The target is a UTRA domain-containing protein from Streptomyces.

Target sequence: MRALTQDIAIEDNAPYYLLEVTRQPGQKDEITEDVMSGAAVREAIVLELAVGTGEIEQNDPSEVVVRWTHRGQTTRSCTYSKVC

Starting antibody Fv, numbered sequentially along each chain: VH: EVQLVESGAEVKKPGASVKVSCKASGYTHFFKLMHWVRQAPGQRLEWMGWIYEGDGDTKYSQKFQDRVTITRDTSASTAYMELSSLRSEDTAIYYCARGPKPEPFDDDEEYIILIVYWGQGTLVTVSS VL: QSALTQPASVSGSPGQSITISCTGTSSNIGRYGYVSWFQQHPGKAPKLMLYDVSGLFSGVSSRFSGSKSGNTASLTISGLQAEDEADYYCSSSASGGKAVFGGGTKLTVL

Here is the predicted structure of the unmutated complex.
Amino acid sequence: MRALTQDIAIEDNAPYYLLEVTRQPGQKDEITEDVMSGAAVREAIVLELAVGTGEIEQNDPSEVVVRWTHRGQTTRSCTYSKVC
Amino acid sequence: EVQLVESGAEVKKPGASVKVSCKASGYTHFFKLMHWVRQAPGQRLEWMGWIYEGDGDTKYSQKFQDRVTITRDTSASTAYMELSSLRSEDTAIYYCARGPKPEPFDDDEEYIILIVYWGQGTLVTVSS
Amino acid sequence: QSALTQPASVSGSPGQSITISCTGTSSNIGRYGYVSWFQQHPGKAPKLMLYDVSGLFSGVSSRFSGSKSGNTASLTISGLQAEDEADYYCSSSASGGKAVFGGGTKLTVL
């Protein structure tokens, strides 16, 4: 929610691993993996929170999780895990 | 930050086709939607459709579905909108616009759609 | 797809508050409940102001606020300023993964 006022624990100069899981009704989950710089991760999370549909579930330098829910069920998650 | 740069203005004759490009930069994650929205001079915004950059799936407004084709080139971070069989009433500014991946609303394939960032617009003039 | 209905124009004086309505149907605003508002100055692309009825987009003044009741969403601008003079559009989801816009409202600051 108010992404611009929240302290996101990402370390800008460290590499992070993205695991994105999106639940598709009637289909297999859509999975995306990538390696991103911490700076790129921070920018992505700021955008994800600014549009108001995701919430930070975990906010720690080793791992940040953004989660979207619908009717109490997770519909999408982005896990950003520090690589090293 | 996120930037959307569209191709230059076009002048076309009735019956021709036009293809407008939109290059995205900044946060251009391939799971995002690229929308196309047009605005005739002095008129309201009209949503034309979107493409999902992840797999190329599209949705079109019923008004345009017979004449519009939206495509993308993932390696170039570029989306395209082609409108065929042009008429004078197709004279308008054509915007590309970026939104997040659609959020599921319920189990009947309905989604929450949000449009966030907009390109500068491309003027297409159709005149004889 | 059903259009969203907005007044064609509204006006107010500097410092006043004004409200712009956006009325949809049970098949869009009433069903999805998710409404966005865009500001468009002449010759410029639209700019997102509010999302999810009342969420302020990055960099948008807290003078802008939003609400929804039933099928009607509202944009309120308090402390009206000259630069608020623009066209305002609401937007919602529509059936089948589609989107719709309102007809737009011209705000004049007198």

However plausible they look, all the structures and binding effects here are computed predictions, not measurements.

The first mutant is heavy-chain P104→Y in CDR-H3, where the proline grazes target R23, H70 and T75. It is predicted to be about as good a binder as the baseline, the starting design, which stays. The tyrosine rests on target P25, but heavy-chain E103 loses its hydrogen bond to target W68, so gains and losses may cancel.

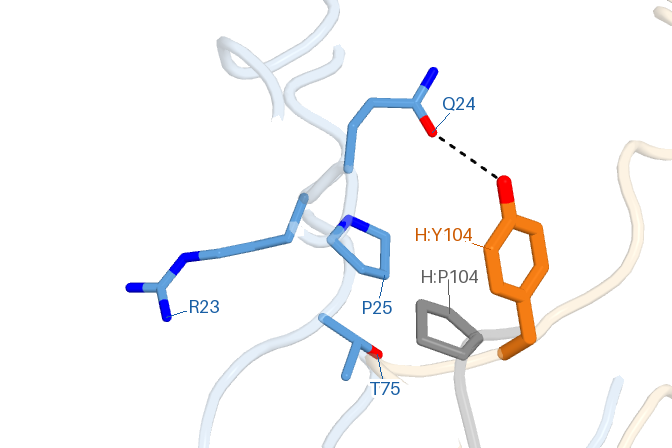
Heavy-chain P104→Y, with the old side chain gray, the new one orange, and target R23, Q24, P25 and T75 blue. Dashes in these pictures mark polar contacts in a single prediction; only those that persist from model to model count as bonds in the text.

Heavy-chain D107→V, in the same loop, replaces an aspartate that just brushes target P25. Grafting it onto the baseline leaves the predicted grip about the same, and it is not kept. The valine finds no lasting contact, suggesting this position matters little. Elsewhere, heavy-chain H29 gains hydrogen bonds to target E48 and Y80, while E103 loses its bond to target W68.

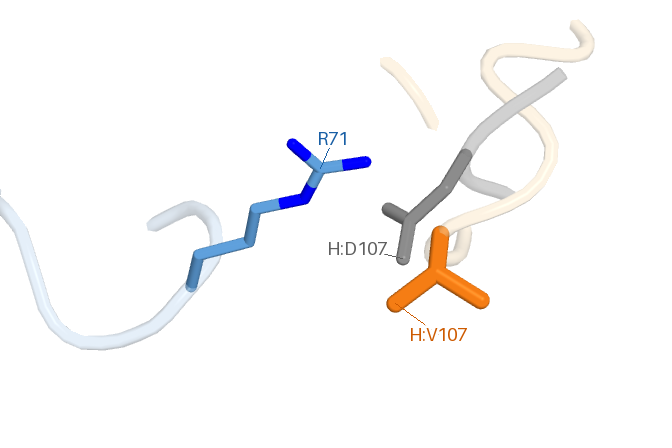
Heavy-chain D107→V near target R71, with the old binder overlaid on the new pose.

Heavy-chain L114→V shortens a CDR-H3 side chain that sits against target V51, on a helix. Our model estimates that this boosts binding, so it becomes the baseline. The valine only skims V51, while heavy-chain H29 now packs against and hydrogen-bonds to target Y80. A smaller hydrophobic residue may let the antibody seat better, though H29 made those contacts in the previous mutant without a net benefit.

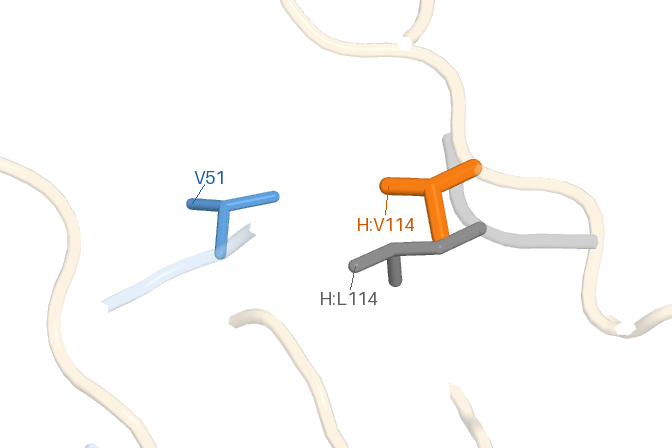
Heavy-chain L114→V beside target V51.

Next is heavy-chain G54→Y + V116→D. The CDR-H2 glycine lies at the edge of target E30, and the CDR-H3 valine packs against target V51. This mutant shows greatly reduced predicted binding and is dropped. No reliable pose emerges. Crowding at 54 and a charge against a hydrophobic surface at 116 are both plausible causes, but the pair cannot separate them.

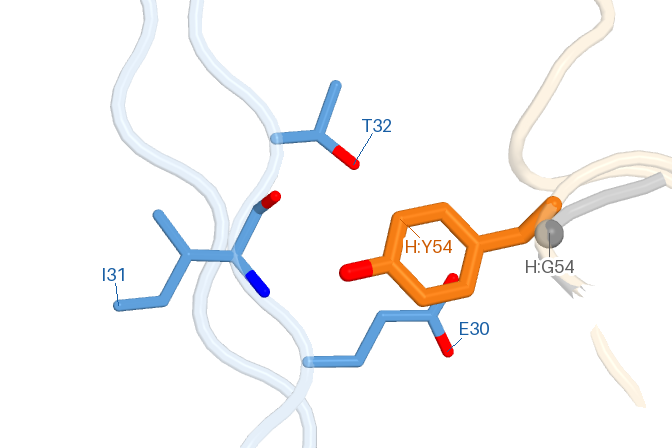
Heavy-chain G54→Y near target E30, I31 and T32, with the mutant overlaid on the earlier design's pose.

Light-chain G55→M adds a side chain in CDR-L2, where the glycine hardly reaches target M1. After this mutation, the antibody is expected to hold on more loosely, so the baseline stands. The methionine packs against M1, but heavy-chain H29 stops packing on target Y80. Contact with a probably mobile chain end may be poor compensation.

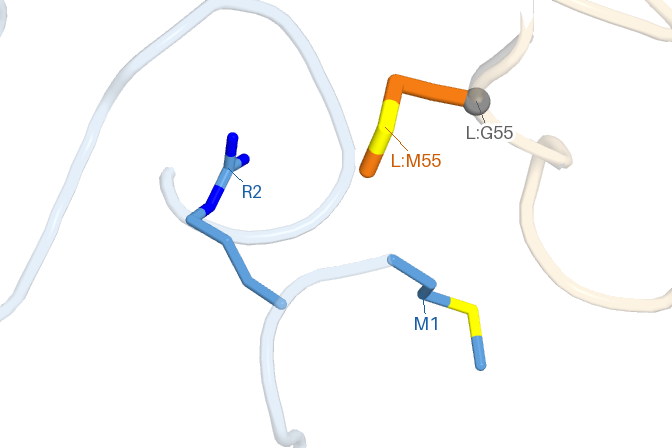
Light-chain G55→M near target M1 and R2, with the old binder overlaid on the new pose.

Heavy-chain H29→I changes a CDR-H1 histidine that packs against target L18, M36 and Y80 and hydrogen-bonds to E48 and Y80. The mutant is predicted to be a worse binder than the baseline and is discarded. Isoleucine keeps only the L18 contact and has no polar atoms in its side chain to replace those bonds, which likely explains the loss. Heavy-chain K101 also ends up near the like-charged target R76.

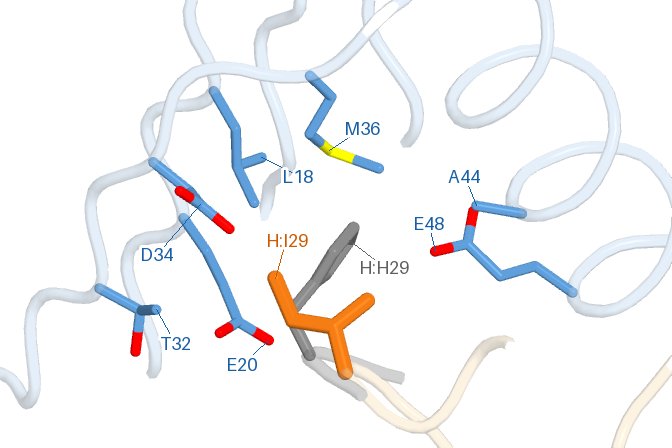
Heavy-chain H29→I among target L18, M36, A44 and E48.

In heavy-chain Y27→H + K101→S, the CDR-H1 tyrosine contacts target M36 and A44 and hydrogen-bonds to E48, while the CDR-H3 lysine leans on target T22 and forms a salt bridge with E30. Grafting the pair onto the baseline improves its predicted grip, and both are carried forward. The histidine retains M36, the serine grazes target R76, and heavy-chain K32 takes over the bridge to E30. Removing a positive charge near R76 may help, but neither mutation can be credited alone.

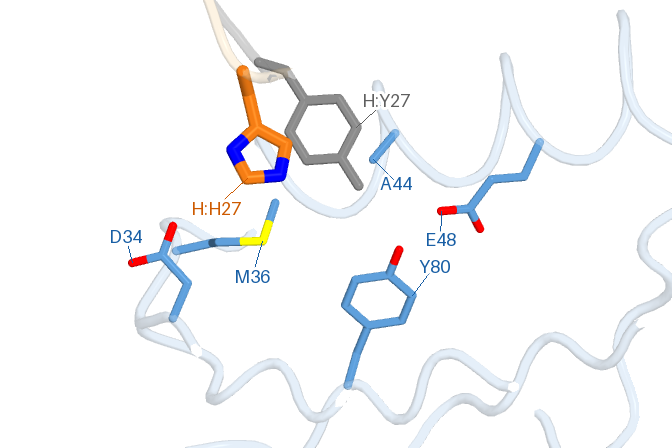
Heavy-chain Y27→H near target M36, A44, E48 and Y80.

Then comes heavy-chain F30→P + light-chain Y51→W. The CDR-H1 phenylalanine contacts target E48, V51, W68 and R76. The framework tyrosine packs on target A50 and V51 and hydrogen-bonds to the A50 backbone. Our model estimates that the pair diminishes binding, so neither stays. The proline reaches only target A44, and the tryptophan covers V46, L47 and A50 without the hydrogen bond. Heavy-chain E103 gains a salt bridge to target R76 but lets go of T53. Either mutation could be responsible.

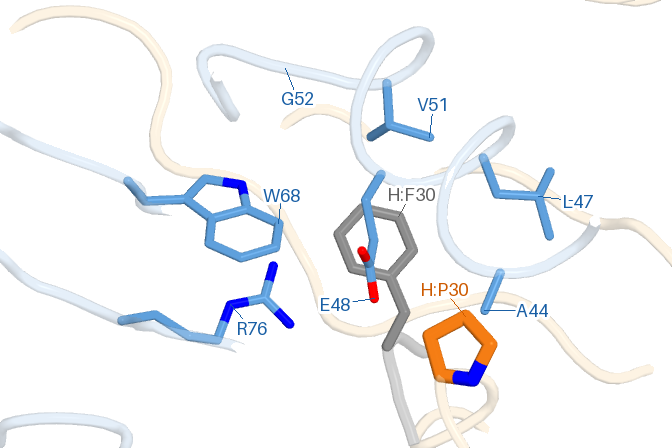
Heavy-chain F30→P near target A44, E48, V51, W68 and R76.

Heavy-chain D55→S removes a CDR-H2 charge that lightly touches target Q24 and Q27. The mutant shows improved predicted binding and becomes the baseline. The serine has no lasting contact. Heavy-chain F30 trades target W68 for G52, V114 replaces V116 against target V51, and K32 loses its bridge to target E30. These shifts don't clearly explain the gain, but shedding a negative charge near the acidic E30 region could help.

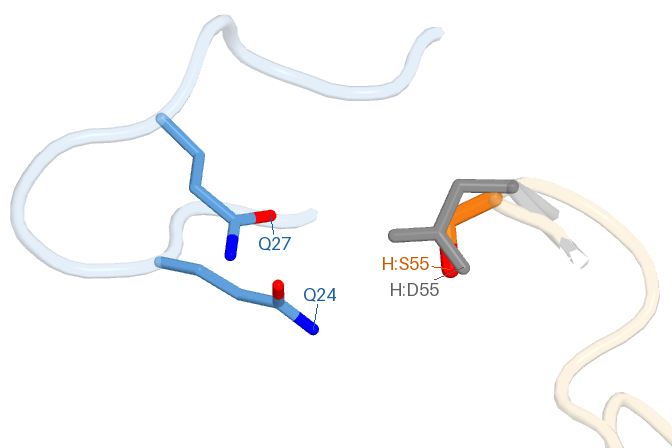
Heavy-chain D55→S near target Q24 and Q27.

Heavy-chain K32→R swaps a CDR-H1 lysine that forms a salt bridge with target E20 and a hydrogen bond with target T32, both on strands. After the swap, the antibody is expected to hold on far more loosely, and the lysine stays. Arginine keeps the bridge but loses the T32 bond, and heavy-chain V114 comes off target V51. Charge alone seems insufficient, perhaps because the broad guanidinium group fits poorly.

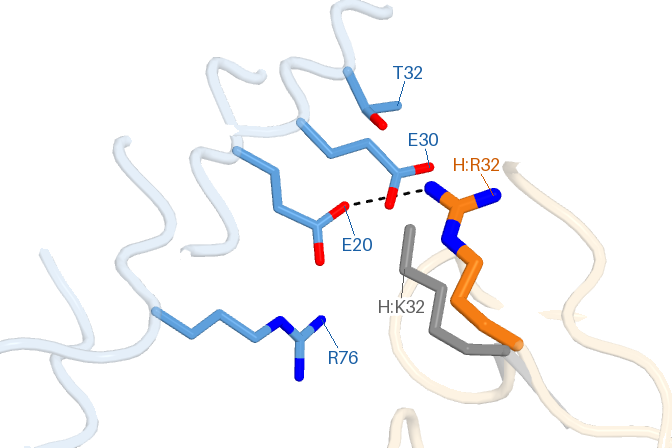
Heavy-chain K32→R among target E20, E30, T32 and R76.

Heavy-chain G54→D revisits the glycine bordering target E30. This mutant is predicted to be a far worse binder than the baseline and is set aside. Again there is no trustworthy pose. Repulsion from E30 is possible, but since the mutant carrying tyrosine here also fared badly, tight space or a need for glycine's backbone flexibility would fit both results.

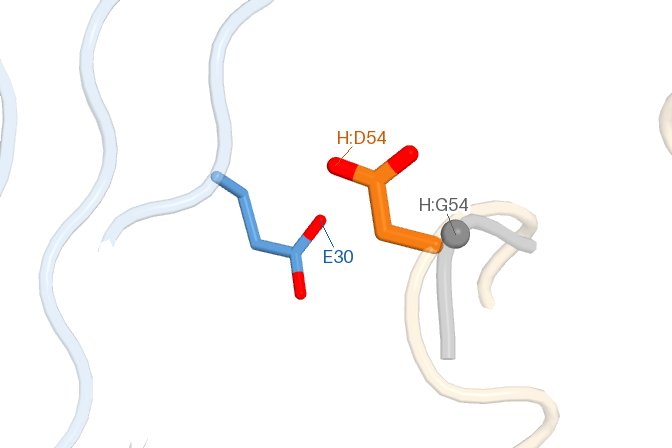
Heavy-chain G54→D beside target E30.

Light-chain Y34→R replaces a CDR-L1 tyrosine that hydrogen-bonds to the backbone of target V51. Grafting it onto the baseline loosens the predicted grip, so it is not kept. Arginine preserves that bond, and heavy-chain K32 regains target E30, but heavy-chain T28 and F30 lose their packing on target A44 and G52, respectively. A neutral ring may support the fit around this helix better than a flexible, charged side chain.

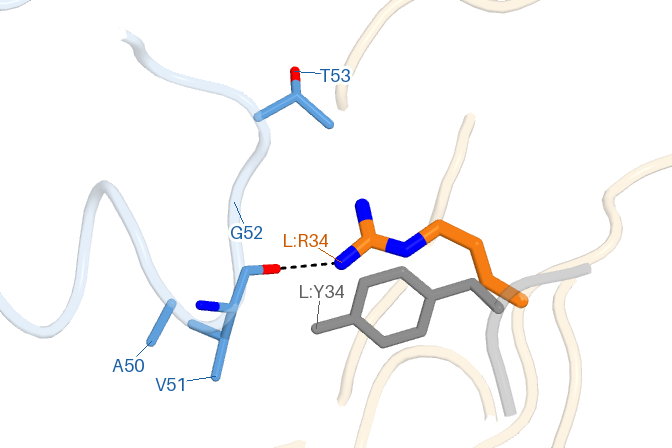
Light-chain Y34→R near target A50, V51, G52 and T53.

Light-chain V53→D alters a CDR-L2 valine with no consistent target contact. Our model estimates that it sharply diminishes binding, and the baseline is unchanged. The aspartate makes no steady contact either. Heavy-chain H27 picks up target A40 and E43, while T28, H29 and F30 lose packing on target A44, Y80 and G52, respectively. The effect looks indirect, possibly a charge disturbing the antibody's own packing.

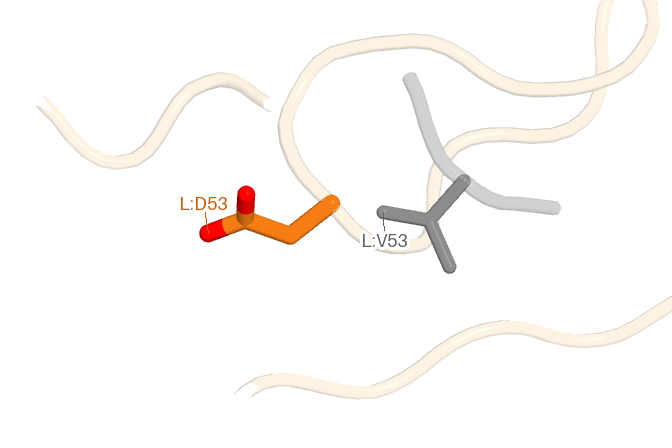
Light-chain V53→D, with no target residue close enough to draw.

Heavy-chain H29→Y + D108→Y changes the histidine bonded to target E48 and Y80, plus a CDR-H3 aspartate that skims target R71. The mutant shows much weaker predicted binding and is dropped. Y29 packs on target L18, T32 and D34 and hydrogen-bonds to D34, abandoning E48 and Y80. Y108 contacts target P25, H70 and T75, while heavy-chain E103 loses packing on target W68. Losing the histidine's bonds echoes the isoleucine result, though Y108 may share the blame.

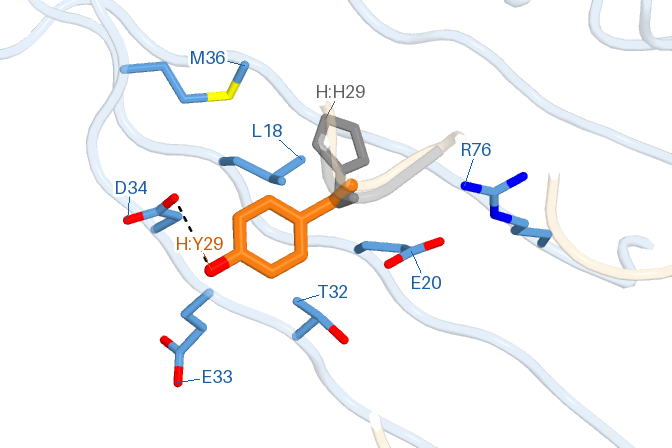
Heavy-chain H29→Y near target L18, T32, D34 and M36.

Heavy-chain Y52→N + F105→G removes two rings. The CDR-H2 tyrosine packs against and hydrogen-bonds to target E30, and the CDR-H3 phenylalanine grazes target H70. With both mutations, the antibody is expected to hold on far more loosely, so neither is kept. The asparagine has no lasting contact, the glycine still brushes H70, and the pose shifts, costing heavy-chain H29 both hydrogen bonds. A lost anchor on E30, a floppier CDR-H3, or both could be the cause.

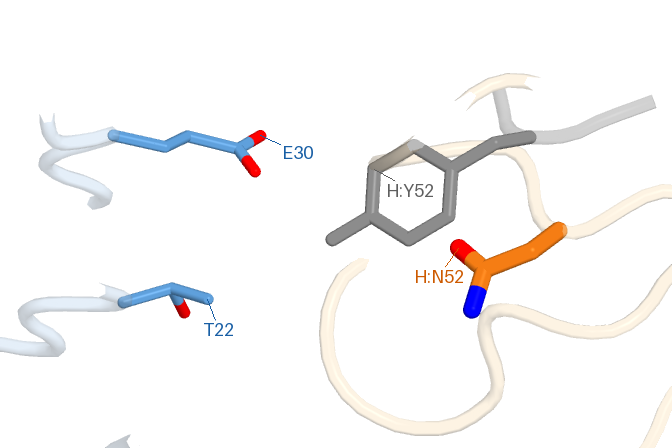
Heavy-chain Y52→N near target T22 and E30.

The best design overall carries heavy-chain Y27→H + D55→S + K101→S + L114→V. It is predicted to bind far better than the start, with moderate confidence in the modelled interface.

Final sequence: VH: EVQLVESGAEVKKPGASVKVSCKASGHTHFFKLMHWVRQAPGQRLEWMGWIYEGSGDTKYSQKFQDRVTITRDTSASTAYMELSSLRSEDTAIYYCARGPSPEPFDDDEEYIIVIVYWGQGTLVTVSS VL: QSALTQPASVSGSPGQSITISCTGTSSNIGRYGYVSWFQQHPGKAPKLMLYDVSGLFSGVSSRFSGSKSGNTASLTISGLQAEDEADYYCSSSASGGKAVFGGGTKLTVL

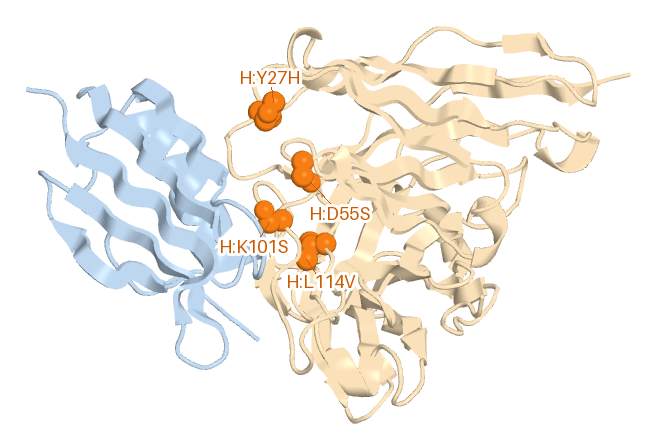
The final complex, with the target pale blue, the antibody pale orange, and side chains that differ from the start as orange spheres.

Against this target, the predictions favor hydrophobic and aromatic cover for the helix around L47, A50 and V51. Heavy-chain F30, F31 and a compact V114 provide it, along with light-chain Y51 and F57, while light-chain Y34 bonds to the V51 backbone. Beside that helix, they favor histidine at heavy-chain 29, which can both pack on target L18, M36 and Y80 and hydrogen-bond to E48 and Y80.

On the strands, the favored partners are lysine at heavy-chain 32 for target E20 and T32, and tyrosine at heavy-chain 52 for target E30, although the latter is only tested in a pair. Heavy-chain E103 supplies hydrogen bonds to target T53 and W68. Serine suits heavy-chain 55 and, alongside H27, heavy-chain 101.

The predictions argue against replacing heavy-chain G54 or H29, putting arginine at heavy-chain 32 or light-chain 34, aspartate at light-chain 53, or methionine at light-chain 55. Extra bulk at the rim brings no predicted gain here, whereas every retained mutation makes a side chain smaller and leaves the central contacts largely in place.